# A nanobody at the N-terminal face of RelE

RelE is a bacterial toxin that halts translation by cutting messenger RNA on the ribosome. The site considered here comprised its N-terminal tail and first strand, nearby strands of the sheet, and adjoining helices.

Target sequence: MPFDLAFHPQALREWQKLSVGIREQFKKKLAERLIEPRIPASKLRGSTNRYKIKLRAAGFRLIYEVRDQQVLVLVLAVGKRERNAA

Starting nanobody: QVQLVESGGGVVQPGRSLRLSCAASGSLFGISRMGWYRQAPGKQRELVASIIPLTDLINYADSVKGRFTISRDNSKNTMYLQMNSLKPEDTAVYYCYASFRGPYGPRPVDKDDYWGQGTQVTVSS

Co-folded model of the target and the binder:
């Protein structure tokens, strides 16, 4: 059974500001991650449970956290790289 | 603060079709998953179909794959279950549900599930 998907309130606001095309690209990648969310190559340095999805051509990045006990993928941030450089 | 109301149940012969509707009112902000469960007499409630609204990722129980289709009409805040090729084994009360998952705000951890009242589907010759 795929993981549930939820958004931190800030991340949901960021998601809603994305263009339709960018959202569609992220939706496809998120659907794959909800089936298998722990992809080692996508893991954030220094984190136990946080991962990234990059849209390289568009310069966008999405950060999510995996919560095994709740069977949940929680989106923490999404936006252009310069906005997410910090 | 979500209210769910099912409709479209009834008595039909095997091989026929029914379309269930679930009208939602209230705020749908933060829904992580929604869908349909069913419960036959003397049995446990089981998942029939679910959808994650934000990604449109759909999951079906193996017993209904290829026969049932879940869909949504966002303009009417309505979810549907198209049930084709109905079998006597599909006889049950069908419930729509919505699950909210929020690790933010004053309730950051838990899942809040909302259920409709149920609609009876009977498949009988």
């Amino acid at each position: 059974m795929p993981f549930d998907l939820a958004f931190h309130p800030q991340a949901l606001r960021e998601w809603q500001k994305l263009s339709v095309g960018i959202r569609e690209q992220f939706k496809k990648k998120l659907a794959e991650r909800l089936i298998e969310p722990r992809i080692p190559a996508s893991k954030l340095r220094g984190s136990t449970n946080r991962y990234k999805i990059k849209l390289r051509a568009a310069g966008f990045r999405l950060i999510y956290e995996v919560r095994d006990q709740q069977v949940l993928v929680l989106v923490l941030a999404v936006g252009k790289r310069e906005r997410n450089a910090a | 603060q979500v209210q769910l109301v099912e409709s479209g149940g009834g008595v039909v012969q095997p091989g026929r079709s029914l379309r269930l509707s679930c009208a939602a009112s209230g705020s749908l902000f933060g829904i992580s998953r929604m869908g349909w469960y069913r419960q036959a007499p003397g049995k446990q409630r089981e998942l029939v179909a679910s959808i994650i609204p934000l990604t449109d990722l759909i999951n079906y129980a193996d017993s209904v794959k290829g026969r049932f289709t879940i869909s949504r009409d966002n303009s009417k805040n309505t979810m549907y279950l198209q049930m084709n090729s109905l079998k006597p084994e599909d006889t049950a009360v069908y419930y729509c549900y919505a699950s909210f998952r929020g690790p933010y705000g004053p309730r950051p951890v838990d899942k809040d599930d909302y259920w409709g009242q149920g609609t009876q589907v009977t498949v009988s010759s």

Residues are numbered sequentially along each chain, without an antibody numbering scheme. All structures and changes in binding were computed, and none was checked by experiment.

In the starting model, the binder's R33, in CDR1, met the target's tail and formed a salt bridge with target D4. CDR2 covered a hydrophobic patch of target L5, F7, L30, A31 and L34, while CDR3 reached across the sheet toward target Q70 and L72. Each candidate added mutations to the template, the best design up to that point, and was compared with it.

## CDR2 and CDR3 on either side of the first strand

The first candidate, N59R with V109L, was predicted to bind worse. The binder's N59, in CDR2, had rested against target P2, and its V109, in CDR3, had grazed target Q70. With both enlarged, no reliable binding arrangement emerged, so the fault could not be located. The starting design remained the template.

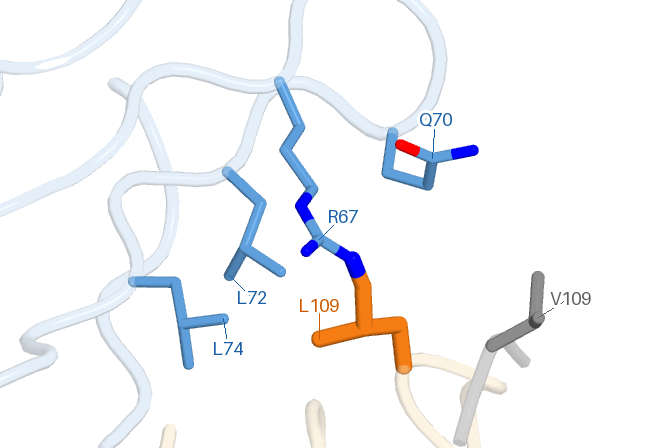
V109L near target R67, Q70, L72 and L74, with the old side chain gray, the new one orange and target residues blue. Only one of the repeated predictions is pictured each time, with dashes for its possible hydrogen bonds; the text follows the consensus of the predictions, so the two can differ.

Together, I31V, T55V and K111R were predicted to be beneficial. In CDR2, T55 had touched target L30; as the binder repositioned, V55 met target F7 and W15 instead. Replacing a hydroxyl with a methyl plausibly suited these aromatic neighbors. In CDR3, R111 made a salt bridge to target D4 that lysine had not, while CDR1 position 31 stayed out of contact. Although the binder's F29 left target L12, this candidate became the template.

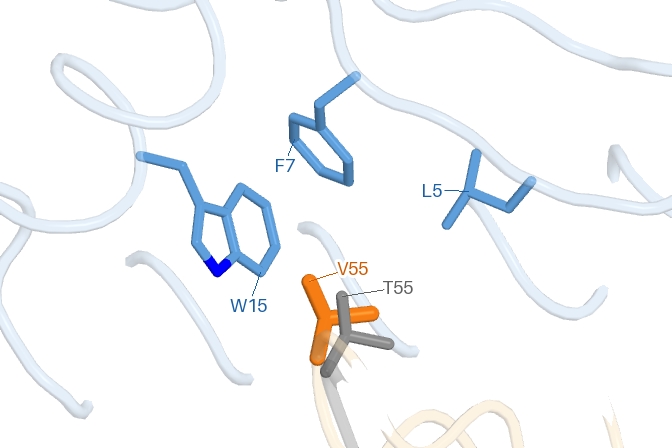
T55V with target L5, F7 and W15, the old binder superimposed on the new pose.

The CDR3 pair R101L and P103V was more likely to bind, by the model. L101 gave up arginine's salt bridge to target D4 but lay against D4 and A6. V103 reached target H8, P9 and L74, where proline had made no lasting contact, and the binder moved again. With its R33 and R111 already pairing with D4, nonpolar coverage of the sheet may have been worth more than another positive charge. Both mutations were carried forward.

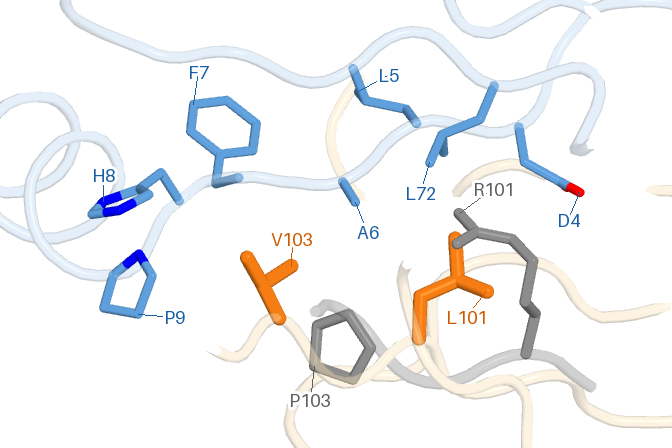
R101L and P103V beside target D4, A6, H8, P9 and L72.

Further along CDR3, R107G and P108E were predicted to be helpful. R107 had only brushed target R67, whereas G107 formed a backbone hydrogen bond with it. P108 had skimmed target R67 and Q70, and E108 made no persistent contact. Removing a positive charge near R67, or letting the loop bend more freely, could have contributed. The template took on both changes.

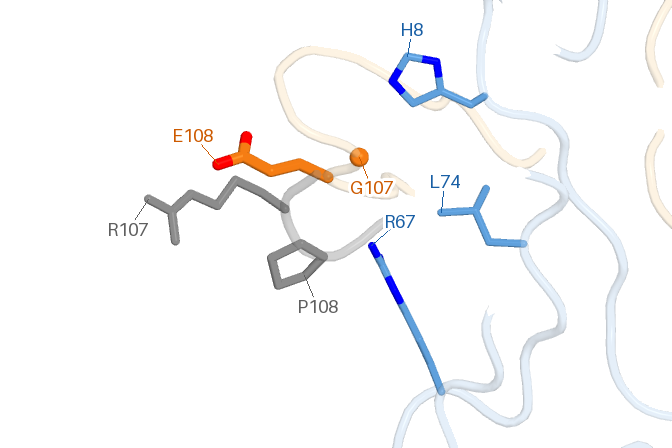
R107G and P108E near target H8, R67 and L74, the old binder superimposed on the new pose.

## Around the acidic strand residue and the helix face

The combination of S32E, I58K and G105S was predicted to be neutral. In CDR1, S32 had scarcely reached target L5; E32 hydrogen-bonded to its backbone but pressed a negative charge against target D4. K58 in CDR2 and S105 in CDR3 had no stable contacts. The binder's I52 also left target L5, and its D56 lost a salt bridge to target K27 while escaping the like-charged E24. Gains and losses may have cancelled, and the template was unchanged.

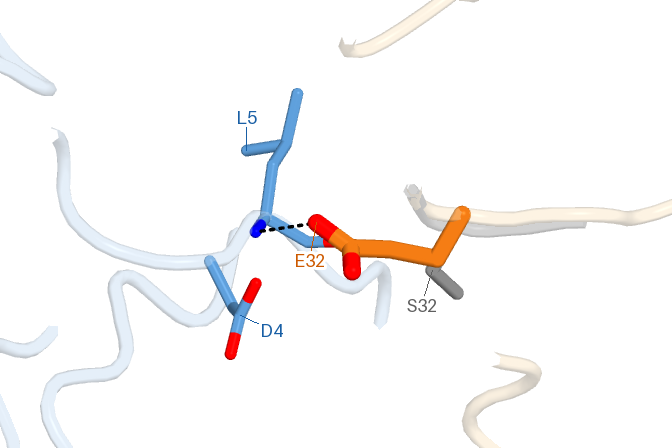
S32E beside target D4 and L5.

A candidate carrying V55S, L57F and R111K was far less likely to bind, by the model. In the template, V55 lay against target L5, K27 and L30, L57 against target P2, A31 and L34, and R111 paired with target D4. The mutant could not be placed with confidence. A polar serine and a bulky ring may have fitted the hydrophobic patch poorly, but neither could be separated from the return to lysine.

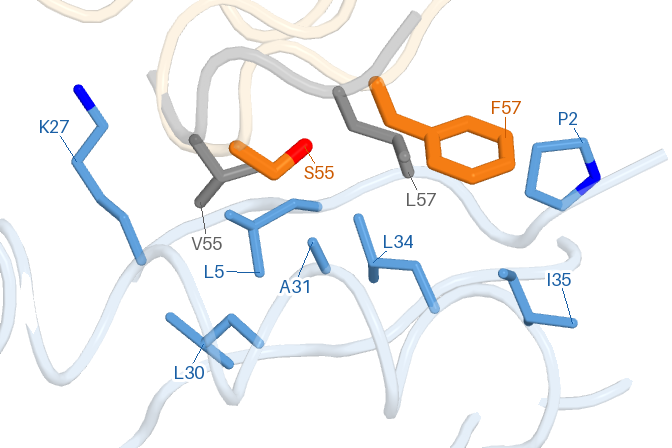
V55S and L57F among target P2, L5, K27, L30, A31 and L34.

V103R and G107V, both in CDR3, were predicted to be deleterious. V103 had nestled against target F7, H8, P9 and L74, and the long, charged arginine held none of these contacts. V107 touched target L72 but lacked glycine's backbone hydrogen bond to target R67. The new contact apparently did not repay these losses.

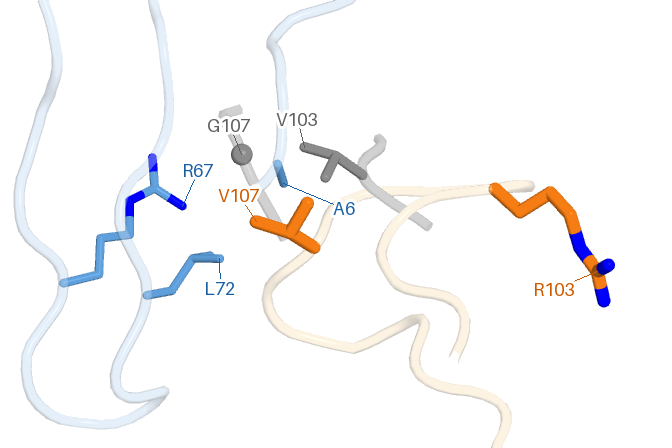
V103R and G107V with target A6, R67 and L72, the old binder superimposed on the new pose.

With L57V and R111Q, the nanobody was predicted to bind much worse. The shorter V57 still reached target P2, A31 and L34, but uncharged Q111 lost the salt bridge to target D4. The binder's L54 also left target L5, and its V103 left target F7. Lost charge pairing and looser packing could both have mattered.

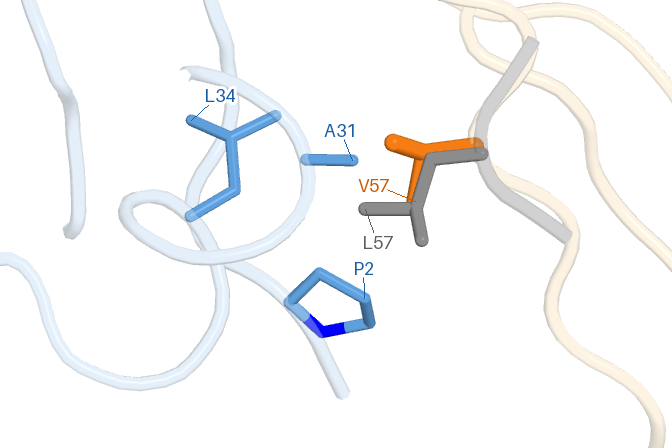
L57V against target P2, A31 and L34.

## CDR3 along the sheet

Y97V combined with G107F was predicted to be harmful. Neither residue at binder position 97 engaged the target, and F107 kept the backbone hydrogen bond to target R67 without gaining any packing for its ring. The visible loss was between the binder's V103 and target F7. The contacts explained little, though either mutation might have altered the shape of CDR3.

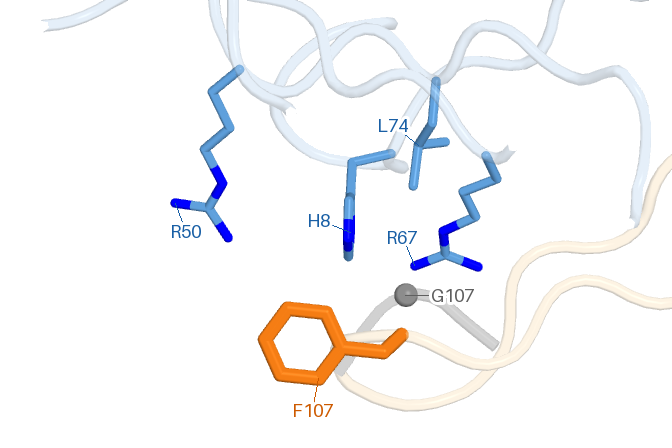
G107F near target H8, R50, R67 and L74.

The triple mutant I52L, G105L and G107N was predicted to bind far worse. In CDR2, I52 had sat against target L5, whereas leucine only skimmed L5 and L34. L105, like glycine, grazed target H8, and N107 kept the bond to target R67 while adding contact with L74. The binder's L54 and V55 gained contacts around target W15, but its R33 lost target M1 and the backbone hydrogen bonds to P2 and F3. That weakened hold on the tail was a plausible cause.

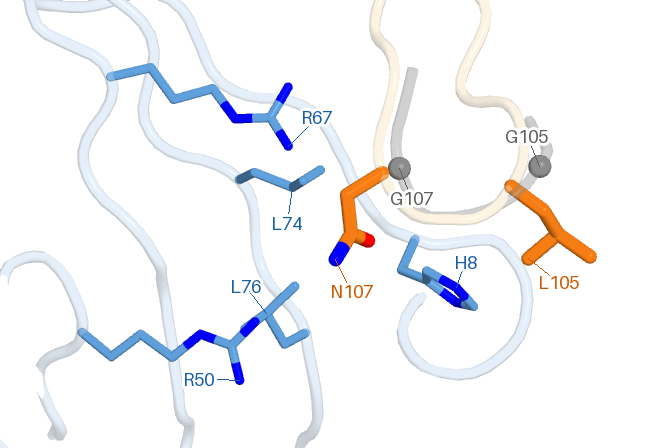
G107N and G105L near target H8, R50, R67, L74 and L76.

F100S, L101F and G107R made a candidate less likely to bind, by the model. Position 100 remained out of contact, F101 added target L72 to leucine's partners D4 and A6, and R107 retained the backbone bond to target R67. CDR1 gained contacts with target L5 and L12, but the binder's D56 parted from target K27 and its V103 from F7. Restoring a positive charge beside R67 may have hurt, as might losing the support of F100 within the loop.

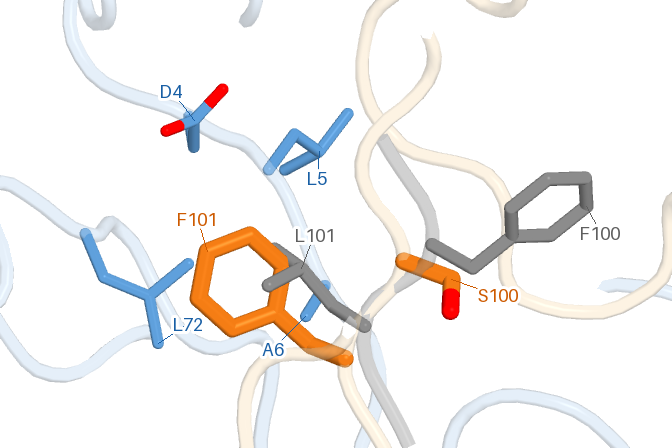
L101F and F100S near target D4, L5, A6 and L72.

Pairing R33N with L101I was predicted to be strongly deleterious. R33 had touched target M1, hydrogen-bonded to the backbone of P2 and F3, and paired its charge with D4. The short, neutral asparagine merely rested against D4. I101 exchanged D4 for target L72 while keeping A6, and the binder shifted, drawing its L54 and V55 off target L5. Losing arginine's reach and charge seemed the likelier cause, although it was not isolated.

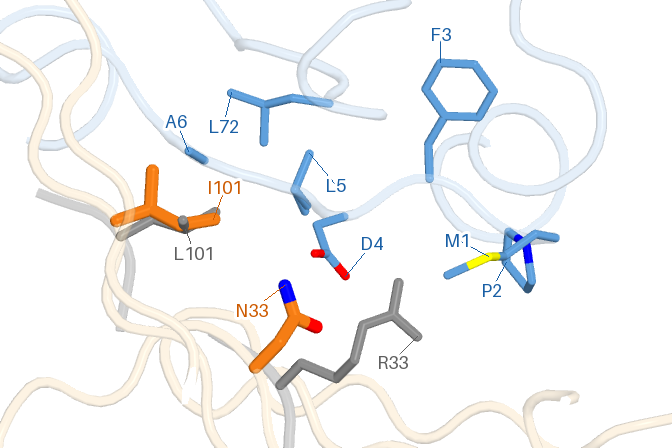
R33N and L101I along target M1 to A6, with L72 nearby.

## The hydrophobic patch and its neighbors

L54S and L57N, both in CDR2, left the nanobody much less likely to bind, by the model. L54 had covered target L5 and F7, and L57 had covered target P2, A31 and L34. Their polar replacements made only glancing contacts. The patch offered few hydrogen-bonding partners, so the pair probably gave up hydrophobic burial for little in return.

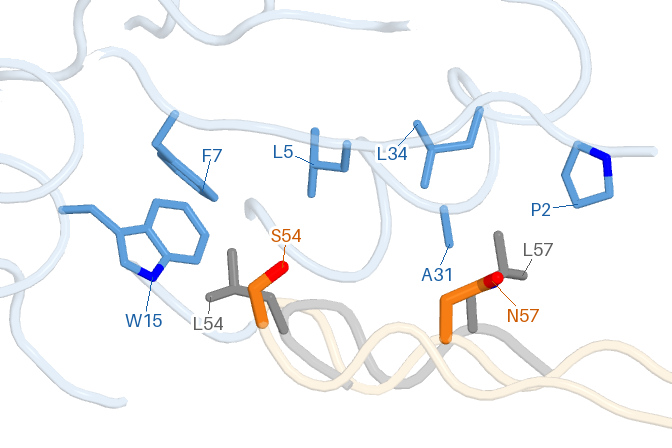
L54S and L57N facing target P2, L5, F7, W15, A31 and L34.

The substitutions L54H and D56G were predicted to be very harmful. H54 kept target F7, reached L12 and made a backbone hydrogen bond to W15, but left L5. G56 traded aspartate's salt bridge with target K27 for a backbone bond. The binder's V55 moved from target L30 toward F7 and W15, and its R33 lost M1 and P2. A more polar ring and a more flexible loop may have unsettled the fit.

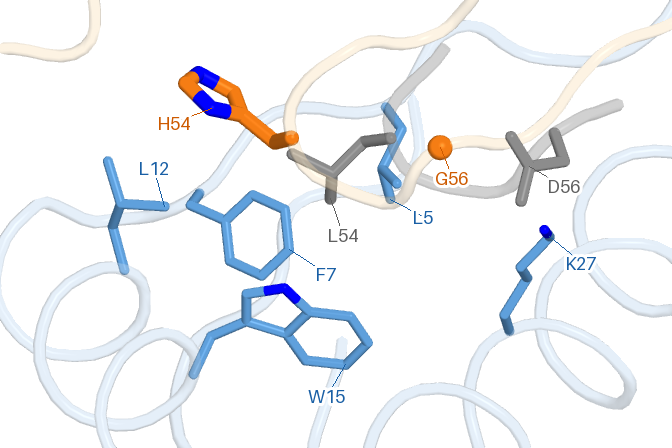
L54H and D56G near target L5, F7, L12, W15 and K27.

In CDR3, V103I and G107A were predicted to bind worse than the template. I103 kept target H8, P9 and L74 but exchanged F7 for A6, and A107 preserved the backbone bond to target R67. These modest differences did not clearly explain the result. The loop may have had little room for extra carbon, or may have needed a backbone conformation easiest for glycine.

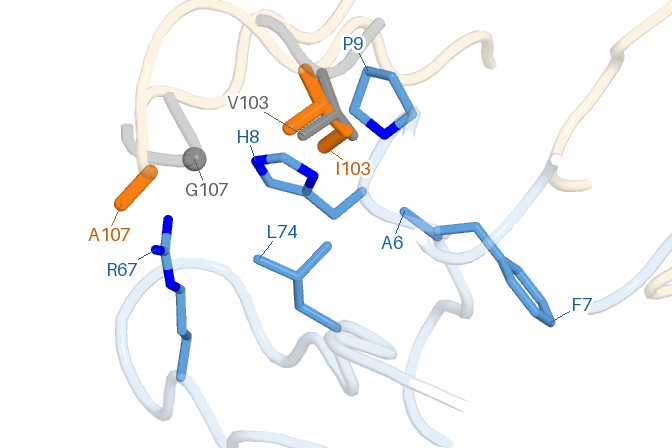
V103I and G107A with target A6, F7, H8, P9, R67 and L74.

L54I with L101F was predicted to be harmless, though no improvement. I54 kept target L5 and F7 and added W15, while F101 again extended to target L72. The binder's S32 gained a hydrogen bond to the backbone of target L5, but its R111 lost the salt bridge to D4. Both positions thus seemed to tolerate other hydrophobic residues, and that bridge appeared dispensable here. The template stayed as it was.

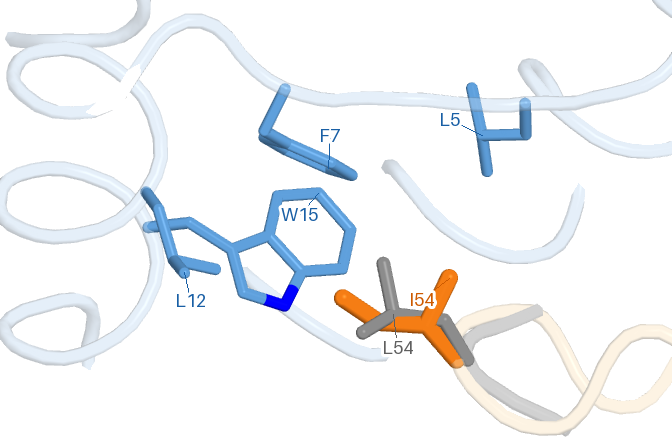
L54I among target L5, F7, L12 and W15.

A candidate with L54W and D110E was predicted to bind better. W54 preserved leucine's contacts with target L5 and F7 and extended to L12, while the binder's I52 gained target L34. CDR3 position 110 had no lasting contact with either acid. The broad indole ring, covering more of the patch, was therefore the likelier contributor. This candidate became the template.

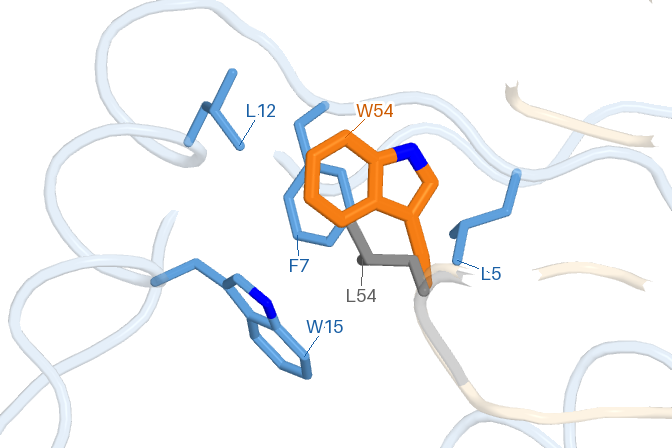
L54W among target L5, F7, L12 and W15.

## CDR1 and the target's tail

S32E and I58K, this time without G105S, were predicted to be severely deleterious. S32 had only brushed target L5 and I58 had been out of contact, yet no dependable complex was obtained. Repulsion from target D4 was conceivable, but both mutations had been tolerated in the earlier triple mutant. Their effect seemed to depend on the surrounding sequence, for reasons the contacts did not reveal.

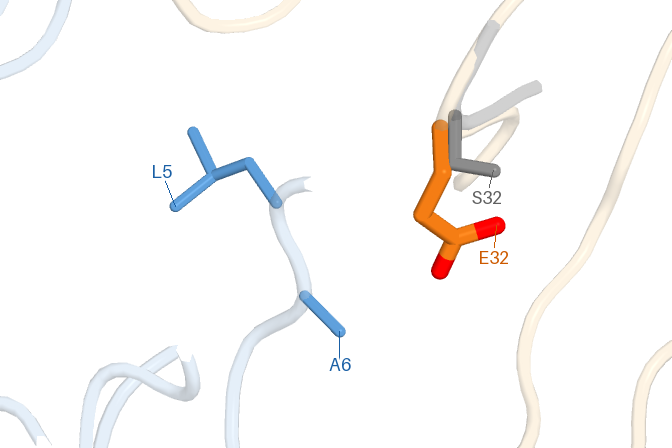
S32E beside target L5 and A6.

R33P with N59E was far less likely to bind, by the model. The binder's R33 had engaged target M1 through D4, and its N59 had rested on target P2; the mutant had no credible placement. Proline could supply neither arginine's charge nor its hydrogen bonds, and the glutamate may have added to the damage. Neither mutation was kept.

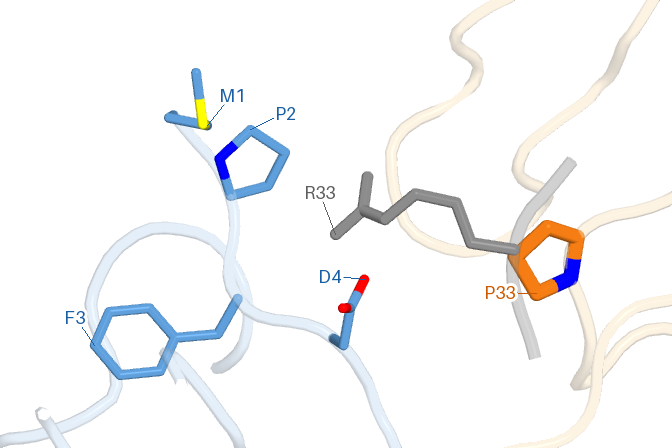
R33P beside target M1, P2, F3 and D4.

## The assembled interface

The best design was the candidate that introduced L54W and D110E, and it also carried I31V, T55V, R101L, P103V, R107G, P108E and K111R. It was predicted to bind far better than the starting nanobody, with a confidently modelled interface.

Final nanobody: QVQLVESGGGVVQPGRSLRLSCAASGSLFGVSRMGWYRQAPGKQRELVASIIPWVDLINYADSVKGRFTISRDNSKNTMYLQMNSLKPEDTAVYYCYASFLGVYGPGEVERDDYWGQGTQVTVSS

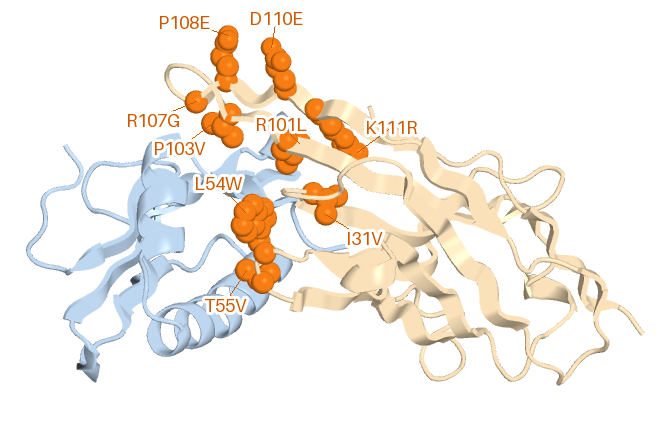
The final complex, with the target pale blue, the binder pale orange and side chains that differ from the start as orange spheres.

Because mutations came in groups, the preferences of single positions remained inferences. At the target's tail, the predictions favored arginine at binder position 33, long enough to pair with target D4 while hydrogen-bonding to the backbone of P2 and F3. Arginine at 111 accompanied a predicted gain, but its salt bridge was not among the final contacts.

Over the hydrophobic patch, they favored a nonpolar CDR2: isoleucine at 52, a large hydrophobe such as tryptophan at 54, valine at 55 and leucine at 57, with D56 facing target K27 at the edge. Along the sheet, they favored a hydrophobe at 101 over target A6, a compact valine at 103 against target F7, P9 and L74, and glycine at 107 beside target R67.

The predictions disfavored candidates that removed R33, put polar residues at 54, 55 or 57, placed a charge at 59, enlarged V103, or added any of the tested side chains to G107.